Redesigning a minibinder against a peptidylprolyl isomerase

The starting design is an 88-residue helical minibinder that the modelling cannot place with confidence on its target, a peptidylprolyl isomerase from Candidatus Competibacteraceae.

Target sequence, possibly one domain of the protein: MPITVNGVEITAAAIRAEMQHHPAPSREIAEYAAKLALVAKELLLQEANRLGIAGGDGEERIAKLIERELGNSEDKPGQPRAVSQYLAKLLGRATIDGIDLLDADASLAR

Starting design: DNEEYYRKFLLIIIYFALLILLFRIYLRLLKLRRKDNNDEYEEIYLEIDRESLVKRFMDELEELARDGGFSEEEFEEFKEEFRENIED

Structure prediction before any mutation:
Amino acid sequence: MPITVNGVEITAAAIRAEMQHHPAPSREIAEYAAKLALVAKELLLQEANRLGIAGGDGEERIAKLIERELGNSEDKPGQPRAVSQYLAKLLGRATIDGIDLLDADASLAR
Amino acid sequence: DNEEYYRKFLLIIIYFALLILLFRIYLRLLKLRRKDNNDEYEEIYLEIDRESLVKRFMDELEELARDGGFSEEEFEEFKEEFRENIED
């Protein structure tokens, strides 16, 4: 069953490519980490697009979103924990299928 | 409790995945910001920005490890894995 984030599919090829960035004790954990990272990325991209943040590629828009919503200095990006809490809010209003998120929304909100 | 320990371990893996993704995104943004200025100082400023980001993400890993109750040795392992994944 494919993973979808608000109807947008995360492909198996994208997951395999992302797994290279996530060392883990097992392939299952690396795959789960990769899936979560791509879900997070898609949520942030969709929110950046919803807010009309323009720019180059999706990662640039995500970075601009983070600076706009969570940053308070021109030279410093937002704190990773603040991004985690922001992401938990996006998870709470999103429709995500094809993956068991466990308690990720609660864990991210800490 | 073993169940609580495994849950904390999974939380660390989830957060670590997020940190890796965010670091790559921020590096991309820093490179794009510096390209509109093609003078000799561009590479120096980019390297300083990169080191600042590395420090910030290492600080977040340290805080996360303390919140999770990991030993000093486990914390050093997470730091080394993070550094290896953000090198190039």

All structures and effects on binding here are calculated, not measured. Each mutant is made from the template, meaning the best design so far, and compared with it. Changes are always in the binder.

What happens on changing Asn85 to Ala in helix 3? Without a reliable starting pose, the asparagine has no contacts to go by.

Result: The mutant is predicted to bind far more tightly and becomes the template. The binder now has a defined pose, with Ala85 against target Pro23. A small, helix-friendly, nonpolar side chain probably suits the proline ring better than a polar amide does.

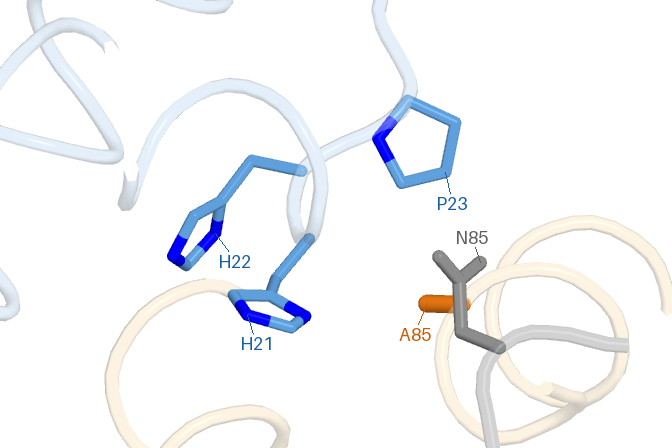
Asn85 to Ala near target His21, His22 and Pro23, with the old side chain gray, the new one orange and target residues blue. The close-ups each come from a single predicted structure, whose polar contacts are dashed; a bond that most other predictions lack is treated as absent in the text.

What comes of Ile14 to Leu, Leu21 to Ala and Leu29 to Ile in helix 1, with Phe57 to Trp in helix 2? Ile14 touches target Leu36, Ala104 and Ser107; Leu21, target Ala37, Ala40 and Lys41; Leu29, target Ala63, Glu67 and Pro77; and Phe57, target Pro80.

Result: The calculation strongly disfavors this mutant, and the template stays. No reliable pose remains. All four side chains are still hydrophobic, which suggests that size and shape matter too, though no single change can be blamed.

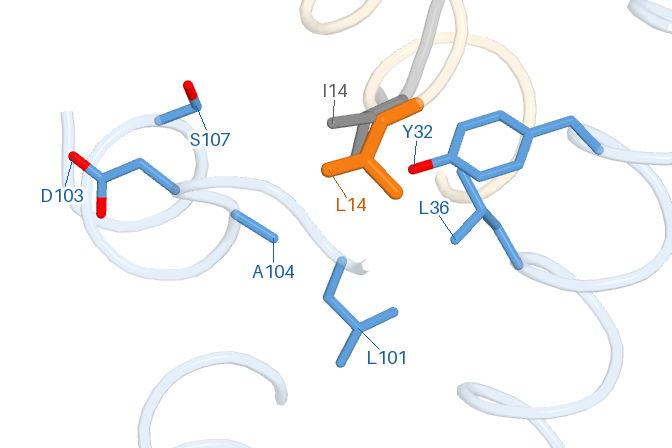
Ile14 to Leu, with target Tyr32, Leu36, Ala104 and Ser107.

How do Leu30 to Ile, Arg56 to Asn and Asp88 to Gln fare? Arg56, in helix 2, lies against target Lys76 and Pro80 and hydrogen-bonds to the backbone of target Pro77. Leu30, in helix 1, grazes that same Pro77, while the terminal Asp88 has no lasting contact.

Result: This is a better predicted binder and the new template. Asn56 only brushes target Pro77 and Gly78, and the other two have no steady partner. Binder Tyr26 shifts its hydrogen bond to the backbone of target Gln79. Removing a positive charge beside target Lys76 may relieve repulsion.

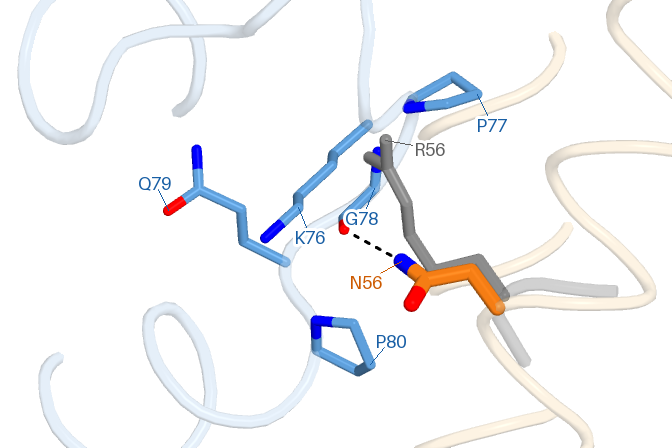
Arg56 to Asn beside the target loop from Lys76 to Pro80.

What does Ile14 to Gln do by itself? The isoleucine rests on target Leu36, Ala104 and Ser107.

Result: The mutant is predicted to bind more weakly and is set aside. Gln14 still touches target Leu36 and hydrogen-bonds to target Tyr32 and the Leu102 backbone, but binder Glu60 loses its salt bridge to target Arg110. In this template, the new bonds apparently do not repay the lost contacts.

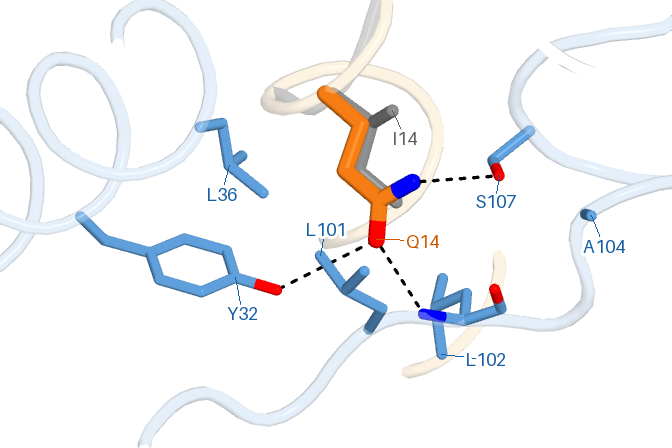
Ile14 to Gln among target Tyr32, Leu36 and Leu102.

What about Gly68 to Leu in helix 2 with Glu81 to Thr in helix 3? Gly68 has no regular partner, and Glu81 just reaches target Pro23.

Result: The pair outperforms the template in silico and is carried forward. Thr81 settles against target Pro23, while Leu68 stays off the interface. Closer packing on the proline could explain this, as could a steadier helix without the flexible glycine.

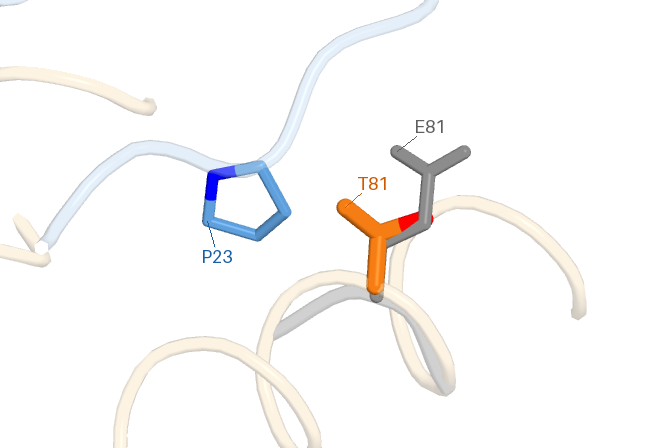
Glu81 to Thr next to target Pro23.

How does the design respond to Arg28 to Asp, Ser52 to Thr and Asn56 to Asp? Arg28, in helix 1, forms salt bridges with target Asp57 and Glu60. In helix 2, Ser52 touches target Pro77, and Asn56 now hydrogen-bonds to the backbone of target Pro77 and Gly78.

Result: It is a far poorer predicted binder, so the template stands. Asp28 loses the bridges and sits near the like charge of target Glu59, while Thr52 and Asp56 let go of the loop. Reversing a charge that faces an acidic patch is probably part of the cost.

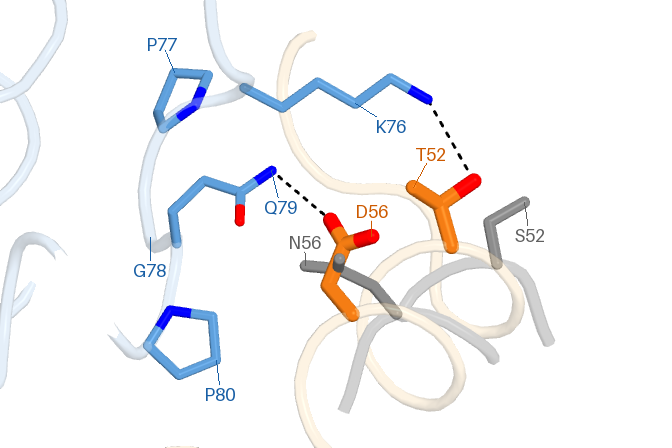
Asn56 to Asp and Ser52 to Thr, with target Lys76, Pro77 and Gly78.

What follows from Leu19 to Phe in helix 1 and Asp49 to Lys in helix 2? Leu19 leans on target Pro80, and Asp49 skims target Pro77.

Result: Predicted binding is about the same, and neither change is kept. Phe19 still meets target Pro80 and Lys49 pairs with target Glu74, but binder Leu11 and Ile14 each lose an interaction with target Ser107. Gains and losses may cancel.

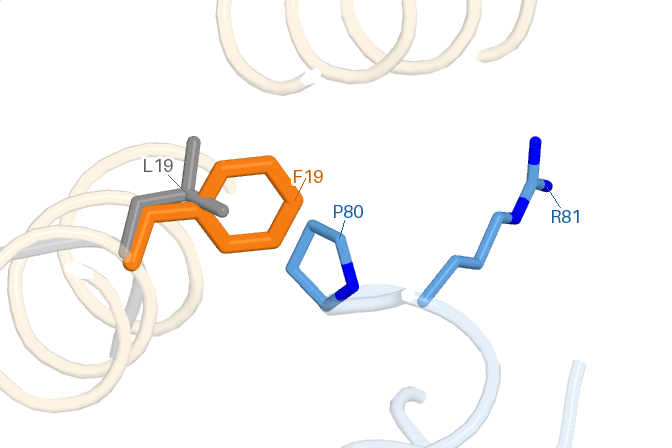
Leu19 to Phe by target Pro80 and Arg81.

What is the effect of Ile20 to Pro in helix 1 and Glu63 to Asp in helix 2? Ile20 contacts target His21 and His22, and Glu63 forms a salt bridge with target Arg81.

Result: The mutant underperforms badly in silico and is dropped. Pro20 keeps only target His22, and the salt bridge is gone. Proline likely distorts the helix, since it cannot donate a backbone hydrogen bond, and aspartate may be too short to reach the arginine.

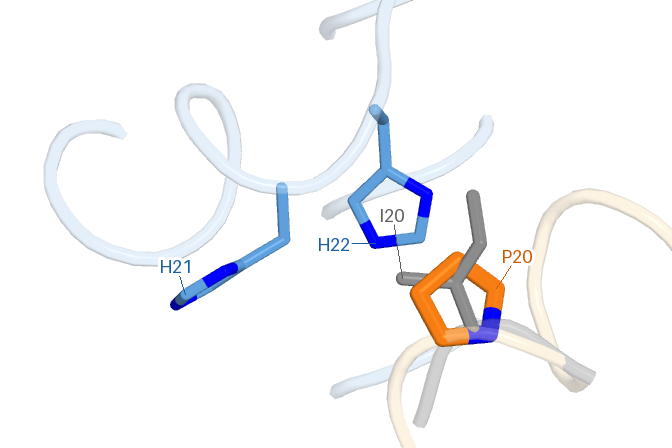
Ile20 to Pro opposite target His21 and His22.

What if helix 1 takes Arg24 to Asn, Ile25 to Met, Leu29 to Phe and Arg33 to His? Arg24 pairs with target Glu18 and Glu59, and Arg33 with target Glu67. Ile25 lies on target Ile62 and Ala63, and Leu29 on target Ala63 and Glu67.

Result: Predicted binding is far weaker, and the template is unchanged. The binder can no longer be placed reliably. Losing two arginines that face acidic residues is a plausible cause, though the four changes cannot be separated.

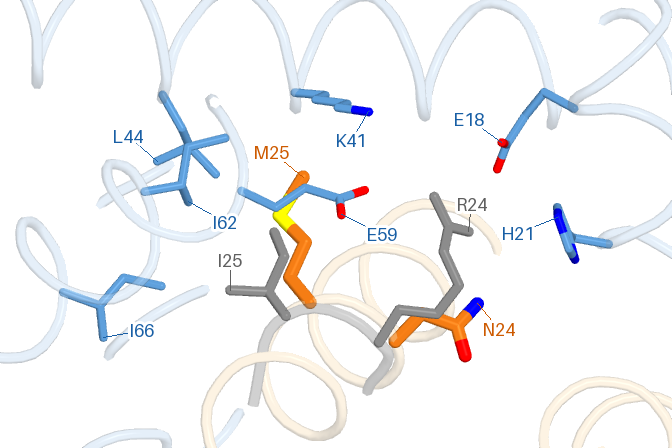
Ile25 to Met and Arg24 to Asn, with target Glu18, Glu59 and Ile62.

Where do Ile14 to Glu, Ala17 to Gln and Glu60 to Asp lead? In helix 1, Ile14 meets target Leu36, Ala104 and Ser107, and Ala17 meets target Ala33. Glu60, in helix 2, touches target Pro80.

Result: The set is heavily disfavored by the calculation and discarded. With no trustworthy pose, contacts cannot explain why. Burying a charge by target Leu36 or crowding target Ala33 could each be costly.

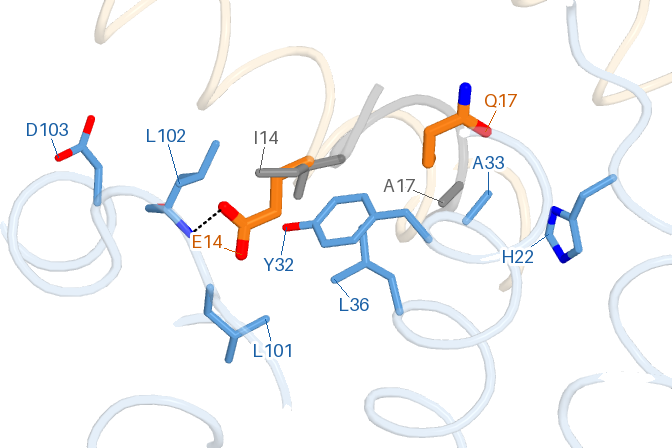
Ile14 to Glu and Ala17 to Gln near target Tyr32, Ala33 and Leu36.

How about Leu11 to Ile and Leu29 to Tyr in helix 1, with Ser52 to Lys and Leu53 to Ala in helix 2? Leu11 touches target Ser107 and bonds to it through its own backbone, and Leu29 rests on target Ala63 and Glu67. Ser52 contacts target Pro77, which Leu53 only grazes.

Result: The mutant is predicted to bind more tightly, and all four changes enter the template. Tyr29 lies against target Glu67 and hydrogen-bonds to target Asn72, while the other three make only light contact. Tyrosine may help by offering both a ring for packing and a hydroxyl for bonding.

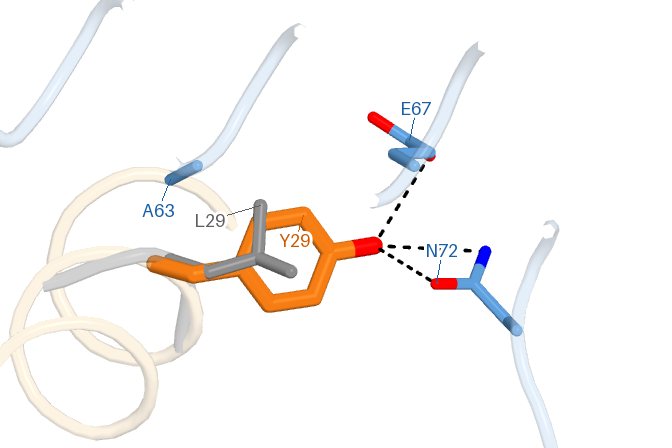
Leu29 to Tyr with target Ala63, Glu67 and Asn72.

What do Tyr6 to Glu, Ile14 to Gln and Phe75 to Ile do together? Ile14 still sits on target Leu36, Ala104 and Ser107. Neither Tyr6 in helix 1 nor Phe75 in helix 3 has a steady target contact.

Result: The calculation favors this mutant, which becomes the template. Gln14 again touches target Leu36 and hydrogen-bonds to target Tyr32 and the Leu102 backbone, now adding a bond to target Ser107. Binder Ile11 gains packing on target Asp103 and Ala106, while Glu6 and Ile75 remain uninvolved. Because Gln14 alone underperforms in an earlier template, its value may depend on neighbors such as Ile11, or the other two changes may help indirectly.

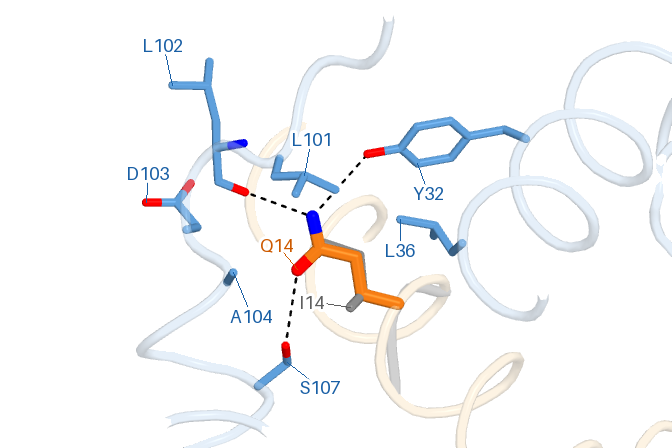
Ile14 to Gln amid target Tyr32, Leu36, Leu102 and Ser107.

What happens with Tyr26 to Gln and Asp49 to Lys? Tyr26, in helix 1, covers target Pro77 and Gly78, while Asp49 now has no consistent partner.

Result: The mutant is roughly level with the template in silico and is not adopted. Gln26 keeps both contacts and hydrogen-bonds to the backbone of target Gly78, while Lys49 finds no partner. The loop seems to accept either side chain at binder position 26.

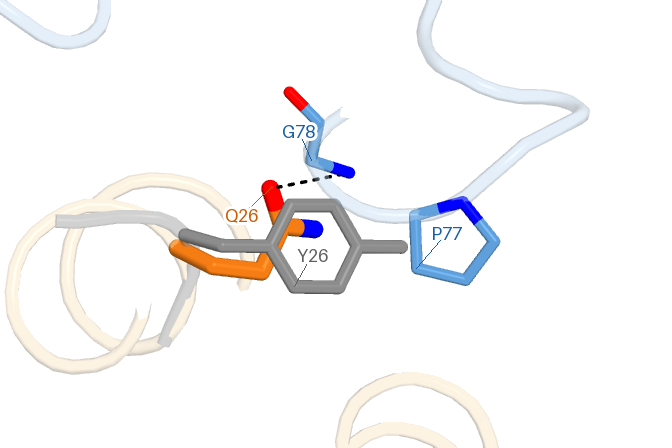
Tyr26 to Gln alongside target Pro77 and Gly78.

How do Ile13 to Met, Leu21 to Phe, Ala53 to Gln and Glu63 to Leu turn out? In helix 1, Ile13 touches target Ile29 and Tyr32, and Leu21 target Ala37, Ala40 and Lys41. Ala53 brushes target Pro77, and Glu63 bridges to target Arg81 and Arg110.

Result: This is a much poorer predicted binder, and the template holds. Met13 retains only target Ile29 and Phe21 only target Lys41, while Gln53 and Leu63 have no steady contact. The ring may be too bulky to sit over the two alanines, and leucine cannot replace the salt bridges.

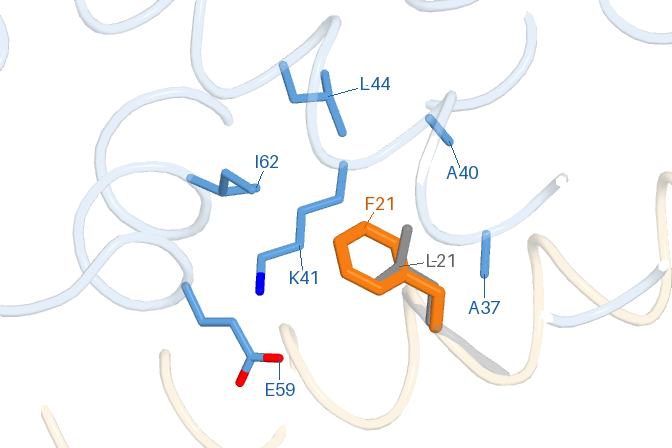
Leu21 to Phe facing target Ala37, Ala40 and Lys41.

What of Ile13 to Phe with Leu64 to Ile? Ile13 lies against target Ile29 and Tyr32, and Leu64, in helix 2, against target Arg110.

Result: The pair underperforms in silico and is left behind. Phe13 adds contacts with target Ala33 and Leu36, and Ile64 keeps its partner, but binder Arg7 loses its salt bridge to target Asp103 and binder Phe9 leaves target Ile29. The larger ring may gain contacts at its neighbors' expense.

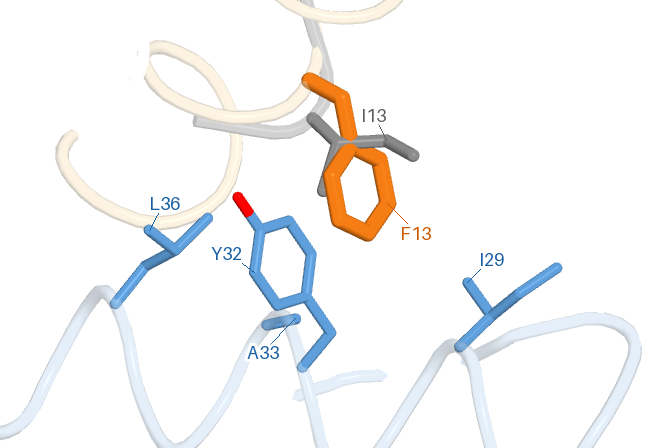
Ile13 to Phe with target Ile29, Tyr32, Ala33 and Leu36.

What comes of Glu60 to Ala, Leu64 to Val and Glu84 to Asn? Glu60 touches target Pro80 and pairs with target Arg81 and Arg110. Leu64 also contacts that Arg110, and Glu84, in helix 3, skims target Pro23.

Result: The mutant is predicted to bind more weakly and is not kept. Ala60 holds only target Pro80, and the other two lose touch. A looser hold on the target's arginines is the likely reason.

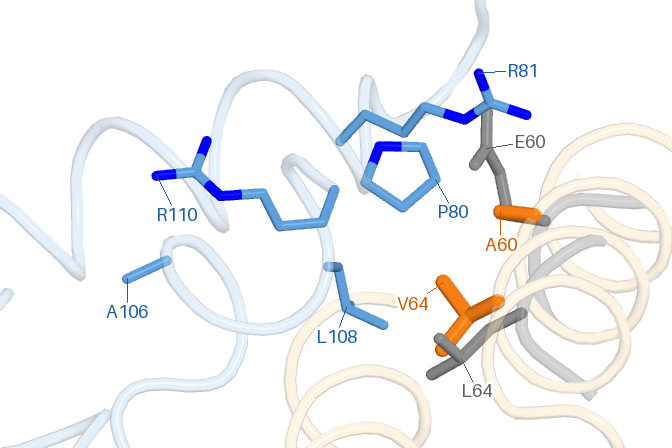
Glu60 to Ala and Leu64 to Val near target Pro80, Arg81 and Arg110.

The best design overall is the template formed by adding Tyr6 to Glu, Ile14 to Gln and Phe75 to Ile. It also inherits Ile11, Tyr29, Ile30, Lys52, Ala53, Asn56, Leu68, Thr81, Ala85 and Gln88. It has a confidently modelled interface and is predicted to bind far more tightly than the start.

Final design: DNEEYERKFLIIIQYFALLILLFRIYLRYIKLRRKDNNDEYEEIYLEIDREKAVKNFMDELEELARDLGFSEEEIEEFKETFREAIEQ

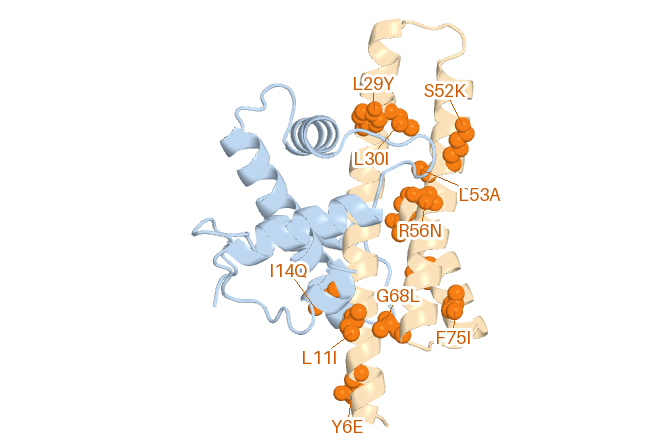
The final complex, with the target pale blue, the binder pale orange and side chains that differ from the start as orange spheres.

Against this target, the predictions favor a binder whose helix 1 carries most of the interface with modestly sized nonpolar side chains: Ile13, Ala17, Ile20, Leu21 and Ile25. Polar groups border this strip, with Arg24 and Arg28 facing target Glu18, Asp57, Glu59 and Glu60, Arg7 facing target Asp103, and Tyr29 reaching target Asn72. Binder position 14 takes isoleucine or, in suitable surroundings, a hydrogen-bonded glutamine.

On helix 2, they favor neutral Asn56 beside target Lys76 and the long acidic Glu60 and Glu63 opposite target Arg81 and Arg110. On helix 3, small Thr81 and Ala85 fit against target Pro23, and Ala85 is the only gain isolated by a single change. The disfavored mutants, mostly combinations, argue against proline within helix 1, acid facing the acidic patch, removing interface salt bridges, extra bulk at binder positions 13 and 17, and either shrinking or enlarging Leu21.